Designing a minibinder against a Nocardia recombinase

The target is a Nocardia protein containing a resolvase/invertase-type recombinase catalytic domain, and the sequence used may be only one domain of it. The binding site centers on a strand and loop near its C-terminus, flanked by other loops and parts of helices.

Target sequence: MRRRPAAVGYLRRDVSGARQQWDEVLIRSLAQRFGYDLAKTVVFGAETEDVIGRLATVARRLETDAVIVPSTAHFGGDVPDELVQVCDVITVSPENTYARRASSPFADGA

Starting binder, 82 residues: GGPENAVHFPYPADTSRAELERRAAEKYAEVRRRVAAILRAEGAPPADRAVELRYRVIDLGDRWRIRVYVRLPSGRPLELNN

The two are predicted to dock like this:
């Protein structure tokens, strides 16, 4: 079915630390449970500049419906506005979905 | 305004329309209660307690998704726990 949404996993190896393999399993498990087609998980290190911009570029190129991350710690605490302009953002623990801004069902939008 | 929250509830593709409608009403009420509990625990001002909710029933082909959106009057996002 072409209606199956696409996802990209994301994590920072320095935030996951020893949990990285587990975090990757959790991302894949959430994608499967939520019905996403998970294309890949992008892993960046602490030295990577402009992680959010690069992630948004990957998400746009892959026509991603959601980015799945272990937690907002991988963004430094807050979900970046630049990213929700492109797609949903889904955290695994705690489990939250931050809706893509353009998909808002509320009349005023802003 | 920051990002709006959503909560997803998957259902098998063979779920009937009547059952989906019943589940949507159930999950809408459940999410409203969860949000209210979070706001109370945070000591949120009364203005934020007038939350807005909407839901959508989405056909994913191999399953259904009931998606409940939450918007606070302040526009700030919530961290909804599972």
């Amino acid at each position: 079915m072409r209606r199956r949404p696409a996802a990209v996993g994301y994590l920072r190896r320095d935030v996951s630390g020893a949990r990285q393999q587990w975090d990757e399993v959790l991302i894949r498990s959430l994608a499967q449970r939520f019905g996403y087609d998970l294309a890949k998980t992008v892993v960046f290190g602490a030295e990577t500049e402009d992680v959010i911009g690069r992630l948004a570029t990957v998400a746009r190129r892959l026509e991603t419906d959601a980015v799945i991350v272990p937690s907002t710690a991988h963004f430094g605490g807050d979900v970046p506005d630049e990213l929700v302009q492109v797609c949903d953002v889904i955290t695994v623990s705690p489990e939250n979905t931050y809706a893509r801004r353009a998909s808002s069902p509320f009349a005023d939008g802003a | 305004g920051g990002p709006e929250n959503a909560v997803h509830f998957p259902y098998p593709a063979d779920t009937s329309r009547a059952e989906l409608e019943r589940r949507a009403a159930e999950k809408y009420a459940e999410v409203r209660r969860r949000v209210a509990a979070i706001l109370r625990a945070e000591g949120a001002p009364p203005a934020d307690r007038a939350v807005e909710l909407r839901y959508r029933v989405i056909d994913l082909g191999d399953r259904w998704r009931i998606r409940v959106y939450v918007r606070l009057p302040s526009g700030r996002p919530l961290e909804l726990n599972n």

The binder's first strand and the loop before it form backbone hydrogen bonds with target Thr97 and Ala99, while its second and third strands cover target Pro105 and Phe106. All structures and binding effects here are computational judgments of a predicted interface, with nothing measured. Every substitution is made in the binder, and each mutant is built from and compared with the working design, the best so far.

1. What happens on changing Tyr69 to Ser? Predicted binding is greatly reduced. Tyr69, on the third strand, rests against target Ala99, Pro105 and Phe106. Serine is probably too small to cover this nonpolar patch, and the mutant cannot be placed reliably on the target.

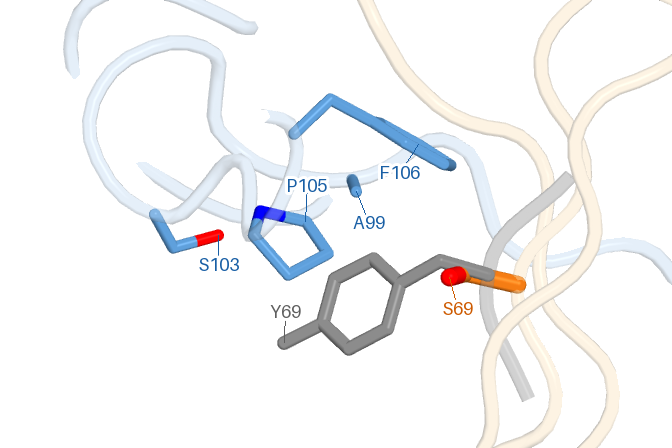
Tyr69 to Ser, overlaid on the earlier pose, with the old side chain gray, the new one orange, and target Ala99, Ser103, Pro105 and Phe106 blue. Here and below, any dashes link polar atoms that lie close in one sampled model; a bond that most other predictions lack is treated as absent in the text.

2. How does Leu60 to Ile fare together with Tyr69 to Phe? The pair comes out far behind in the prediction. Loop residue Leu60 normally touches target Pro5, and isoleucine branches differently, while phenylalanine keeps the ring at 69 but drops its hydroxyl. No dependable pose emerges, and either substitution could be responsible.

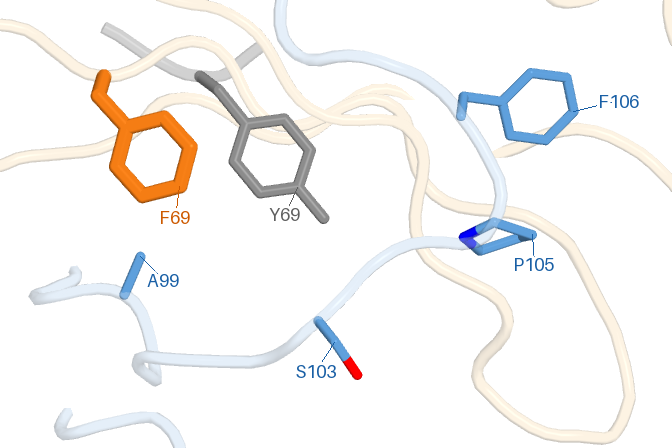
Tyr69 to Phe, beside target Ala99, Ser103, Pro105 and Phe106.

3. What about Arg54 to Met with Leu80 to His? Predicted binding is essentially unchanged, and neither is kept. On the second strand, methionine lies against target Pro105 and Phe106 as arginine did, suggesting that a long side chain matters more here than charge. In the binder's tail, His80 loses leucine's backbone hydrogen bond to target Asn96 and only grazes that residue and Pro94.

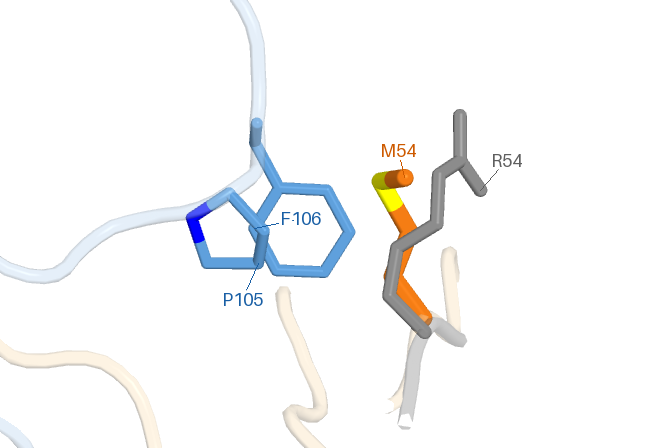
Arg54 to Met, with target Pro105 and Phe106.

4. Does changing Ile38 to Ala matter? Computed binding stays about level, so the working design keeps isoleucine. This position is in the first helix, where neither side chain makes lasting contact with the target.

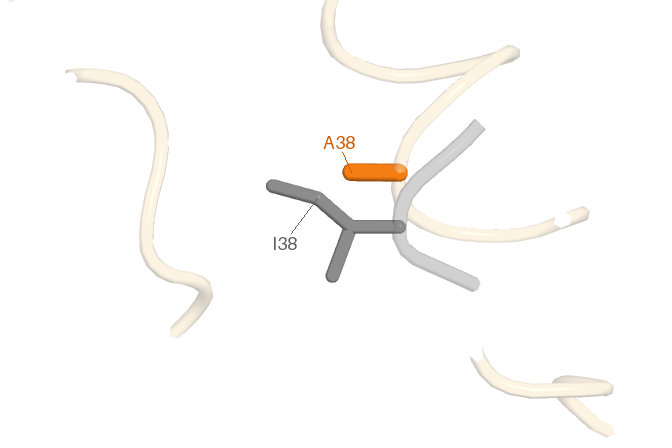
Ile38 to Ala, with no target residue near enough to draw.

5. What follows from changing Asp59 to Asn? Computed binding goes down sharply, and the binder's placement becomes uncertain. Asp59, on the second strand, has no regular partner on the target, so direct contacts do not explain the cost of removing its charge.

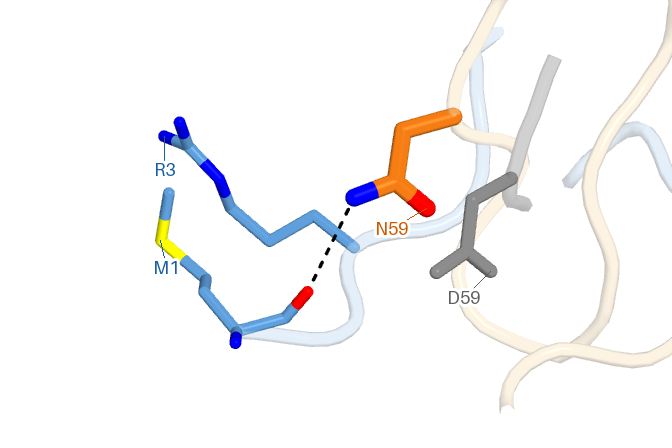
Asp59 to Asn, with target Met1 and Arg3.

6. How do His8 to Ser and Arg71 to Gln perform together? The prediction puts this mutant far behind, without a trustworthy pose. In the working design, His8 on the first strand meets target Phe34, and Arg71 on the third meets target Phe106. Shorter side chains may lose touch with these rings, though the two effects cannot be separated.

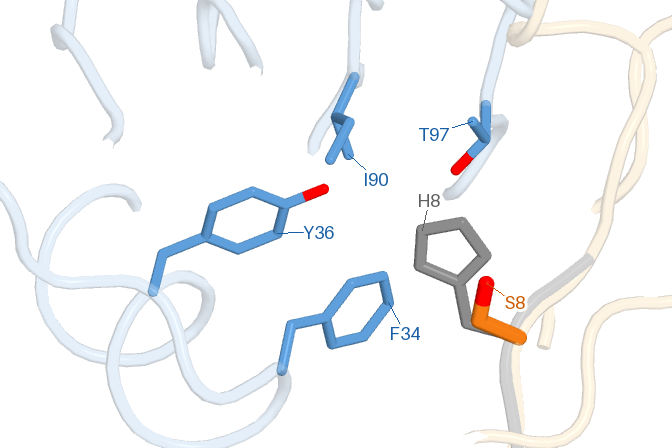
His8 to Ser, overlaid on the earlier pose, with target Phe34, Tyr36, Ile90 and Thr97.

7. What does changing Gly1 to Gln do? Predicted binding is improved, and Gln1 joins the working design. Both versions of this N-terminal residue hydrogen-bond to target Arg101 through their backbone, so the contacts offer no clear reason for the gain.

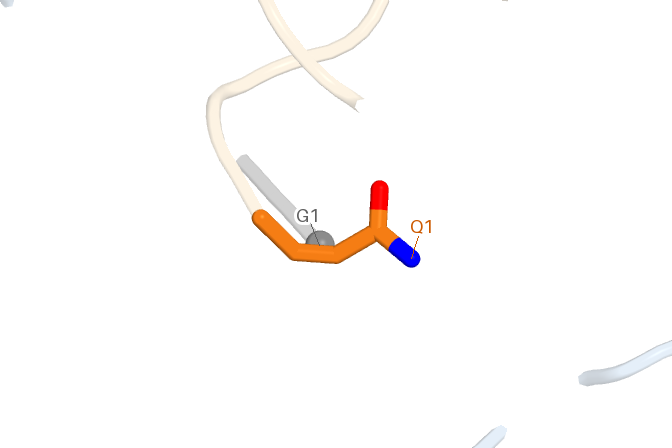
Gly1 to Gln, with no target residue close enough to be shown.

8. What is the effect of Gly2 to Glu plus Arg71 to Trp? Computed binding falls steeply. Gly2, in the N-terminal loop, only brushes target Arg101, whereas Arg71 touches target Phe106 and now forms a salt bridge with target Asp108. Tryptophan cannot supply that charge, and glutamate may restrict the loop, but the mutant's pose is too uncertain to tell which matters.

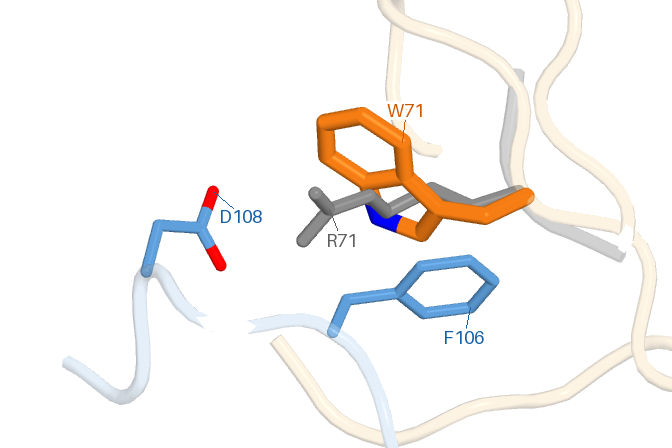
Arg71 to Trp, overlaid on the earlier pose, with target Phe106 and Asp108.

9. How does the design respond to changing Glu4 to Ser? It comes out far behind in the prediction. This loop position keeps its backbone hydrogen bond with target Ala99 and its contact with Phe106, but loses its hydrogen bond to target Ser104, perhaps for lack of reach. Binder Pro3 and Asn81 also part from target Val79 and Pro94, respectively.

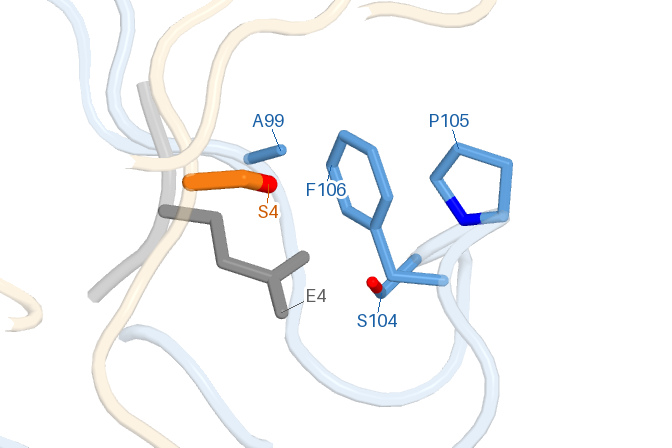
Glu4 to Ser, with target Ala99, Ser104, Pro105 and Phe106.

10. And what of Glu4 to Gln? Predicted binding is again greatly reduced. Glutamine retains all of glutamate's contacts, including the bond to target Ser104, although binder Asn81 leaves target Pro94. The contacts explain little here, which suggests that the negative charge itself contributes.

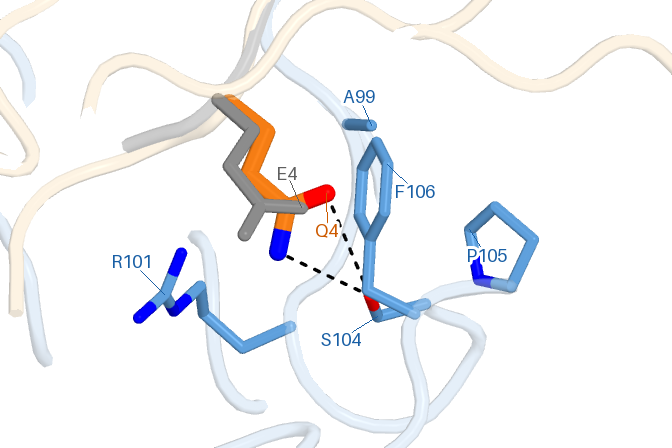
Glu4 to Gln, with target Ala99, Arg101, Ser104, Pro105 and Phe106.

11. What comes of changing Pro3 to Tyr? Computed binding goes up, and Tyr3 is carried forward. Like proline, it sits against target Val79, Val84 and Tyr98, and the backbones of binder residues 2 and 3 now hydrogen-bond to target Arg101. Removing proline's constraint may let the loop settle more closely. Binder His8 also gains contact with target Tyr36 and Thr97, while Glu4 loses its bond to target Ser104 and binder Pro77 leaves target Tyr98.

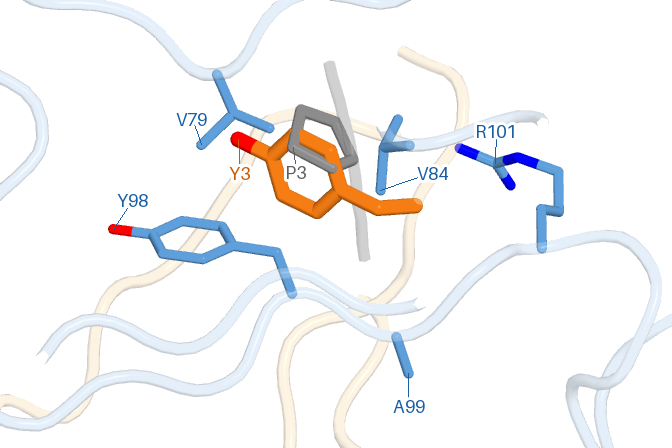
Pro3 to Tyr, with target Val79, Val84, Tyr98, Ala99 and Arg101.

12. Where does changing His8 to Phe leave the design? It lands far behind in the prediction, with no reliable placement. His8 lies among target Phe34, Tyr36 and Thr97. Although these neighbors are largely aromatic, the spot may need histidine's smaller, polar ring.

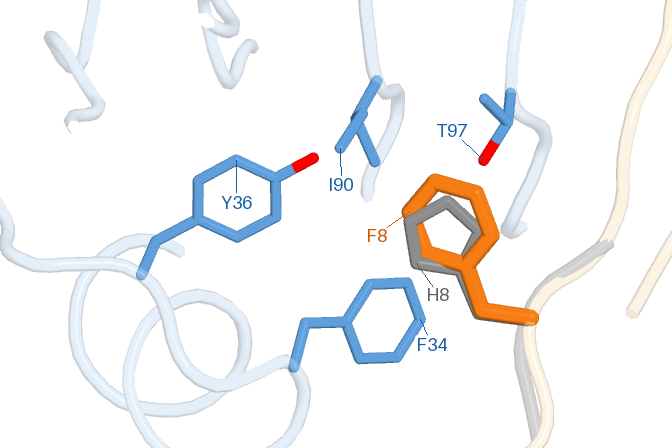
His8 to Phe, with target Phe34, Tyr36, Ile90 and Thr97.

13. What results from Arg67 to Glu with Leu80 to Lys? Predicted binding drops by a wide margin. Arg67, on the third strand, hydrogen-bonds to target Tyr36 and forms a salt bridge with target Asp88. Glutamate does neither and may be repelled by the aspartate. Lys80 touches target Asn96 without the former backbone bond, and other contacts shift, so the loss cannot be assigned to position 67 alone.

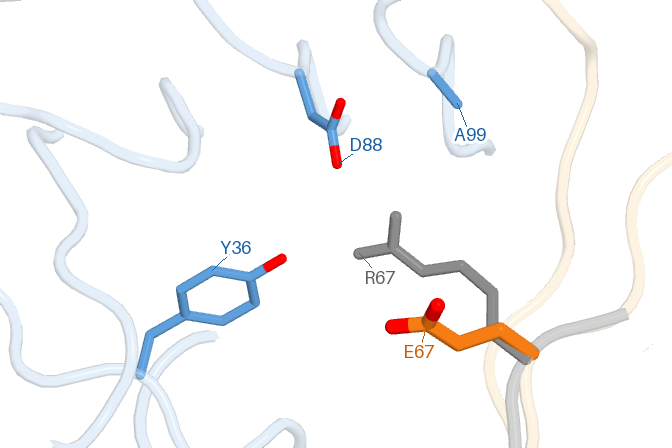
Arg67 to Glu, with target Tyr36, Asp88 and Ala99.

14. What happens with Glu52 to Arg and Leu78 to Val? This mutant comes out ahead in the prediction, and both substitutions enter the working design. On the second strand, Arg52 keeps the contact with target Phe106 and adds a salt bridge to target Asp108, while loop position 78 has no consistent target contact before or after. The new charge pair is a plausible cause, but it is not tested alone. The N-terminal loop also rearranges its contacts: Tyr3 leaves target Tyr98 and hydrogen-bonds to the backbone of target Val79, and Glu4 regains its bond to target Ser104.

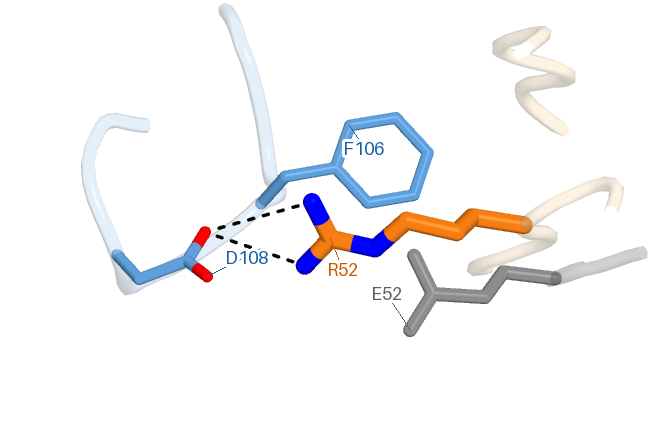
Glu52 to Arg, with target Phe106 and Asp108.

15. Does changing Tyr3 to Phe make a difference? Predicted binding is about the same, and tyrosine stays. Phenylalanine gives up the hydrogen bond to target Val79 but nestles against that residue and Val84, so the hydroxyl appears dispensable.

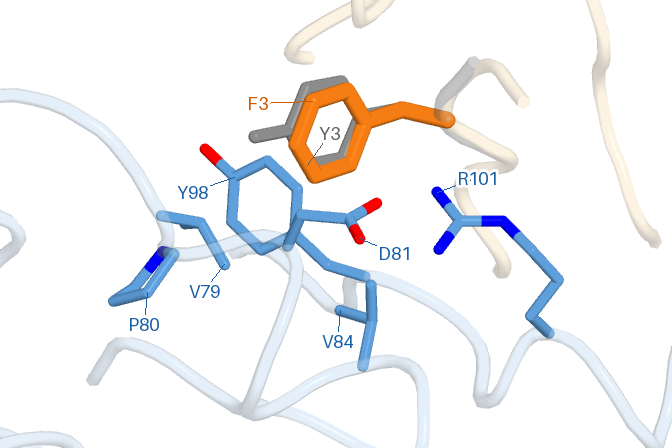
Tyr3 to Phe, with target Val79, Pro80, Asp81, Val84, Tyr98 and Arg101.

16. How does Glu4 to Trp turn out? Computed binding goes down heavily. Tryptophan preserves the backbone bond with target Ala99 and touches target Arg101, Ser104 and Phe106, but lacks the charge and the hydrogen bond to Ser104. The binder's tail also loses some contact with target Asn96. Bulk seems a poor replacement for glutamate's chemistry.

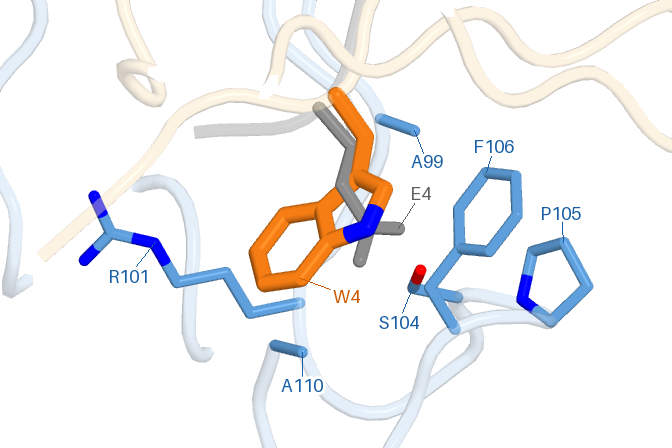
Glu4 to Trp, with target Ala99, Arg101, Ser104, Pro105 and Phe106.

17. What do Glu4 to Asp and His8 to Glu do together? They greatly reduce predicted binding. Aspartate keeps the charge and the contacts with target Ala99 and Phe106, but no longer reaches target Ser104. Glu8 still meets target Phe34 and adds a hydrogen bond to target Thr97, while the tail's contacts shift. Either the shorter acid at 4 or the new charge at 8 could be costly.

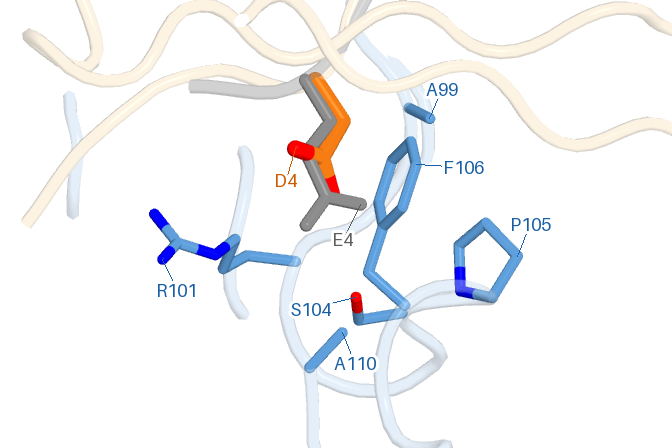
Glu4 to Asp, with target Ala99, Arg101, Ser104, Pro105 and Phe106.

18. How does Leu53 to Arg fare alongside Arg54 to Leu? The mutant falls far behind in the prediction. On the second strand, Leu53 skims target Phe106, and Arg54 lies across target Pro105 and Phe106. Neither replacement holds a target contact. Leucine may lack the reach of arginine or methionine at 54, or a charge at 53 may disturb the binder's fold.

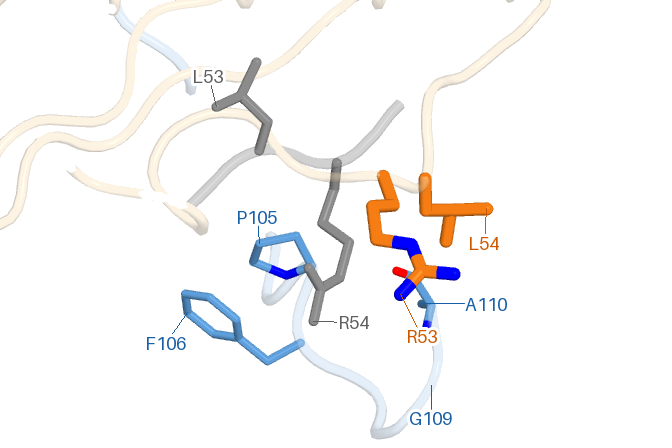
Arg54 to Leu and Leu53 to Arg, with target Pro105, Phe106, Gly109 and Ala110.

The best design overall is mutant 14, which carries Gly1 to Gln, Pro3 to Tyr, Glu52 to Arg and Leu78 to Val. It comes out far ahead of the starting binder in the prediction, and its interface is modelled with confidence.

Final sequence: QGYENAVHFPYPADTSRAELERRAAEKYAEVRRRVAAILRAEGAPPADRAVRLRYRVIDLGDRWRIRVYVRLPSGRPVELNN

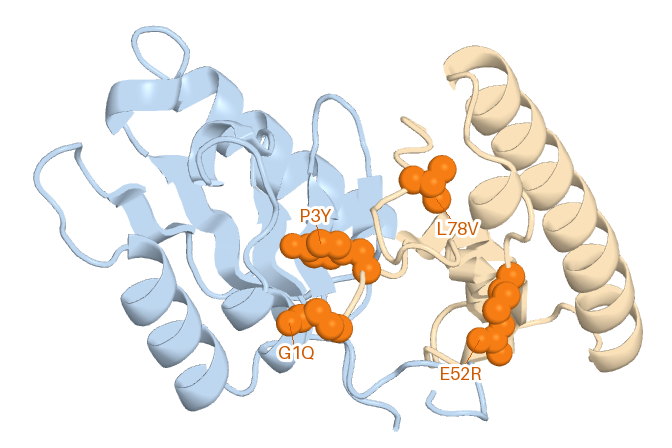
The whole final complex, with the target pale blue, the binder pale orange and the side chains that differ from the start as orange spheres.

For this target, the predictions favor a binder that pairs its backbone with target Thr97 and Ala99 and surrounds target Pro105 and Phe106 with long or aromatic side chains. Binder Arg52, Arg54, Tyr69 and Arg71 provide that cover, and methionine appears tolerable at 54. Arginines at 52 and 67 complement target Asp108 and Asp88, although the evidence for both comes from paired substitutions. Near the binder's N-terminus, the preferred residues are an aromatic at 3, beside target Val79; glutamate at 4, apparently for both length and charge; and histidine at 8, against target Phe34. Gln1 and Asp59 are also favored, for reasons the contacts leave open.

The predictions argue against shrinking Tyr69 to serine, replacing Glu4 or putting phenylalanine at 8, and, less directly, against an acid facing target Asp88 or the loss of Arg71. Even swapping an acid for its amide, at binder position 4 or 59, carries a large computed cost.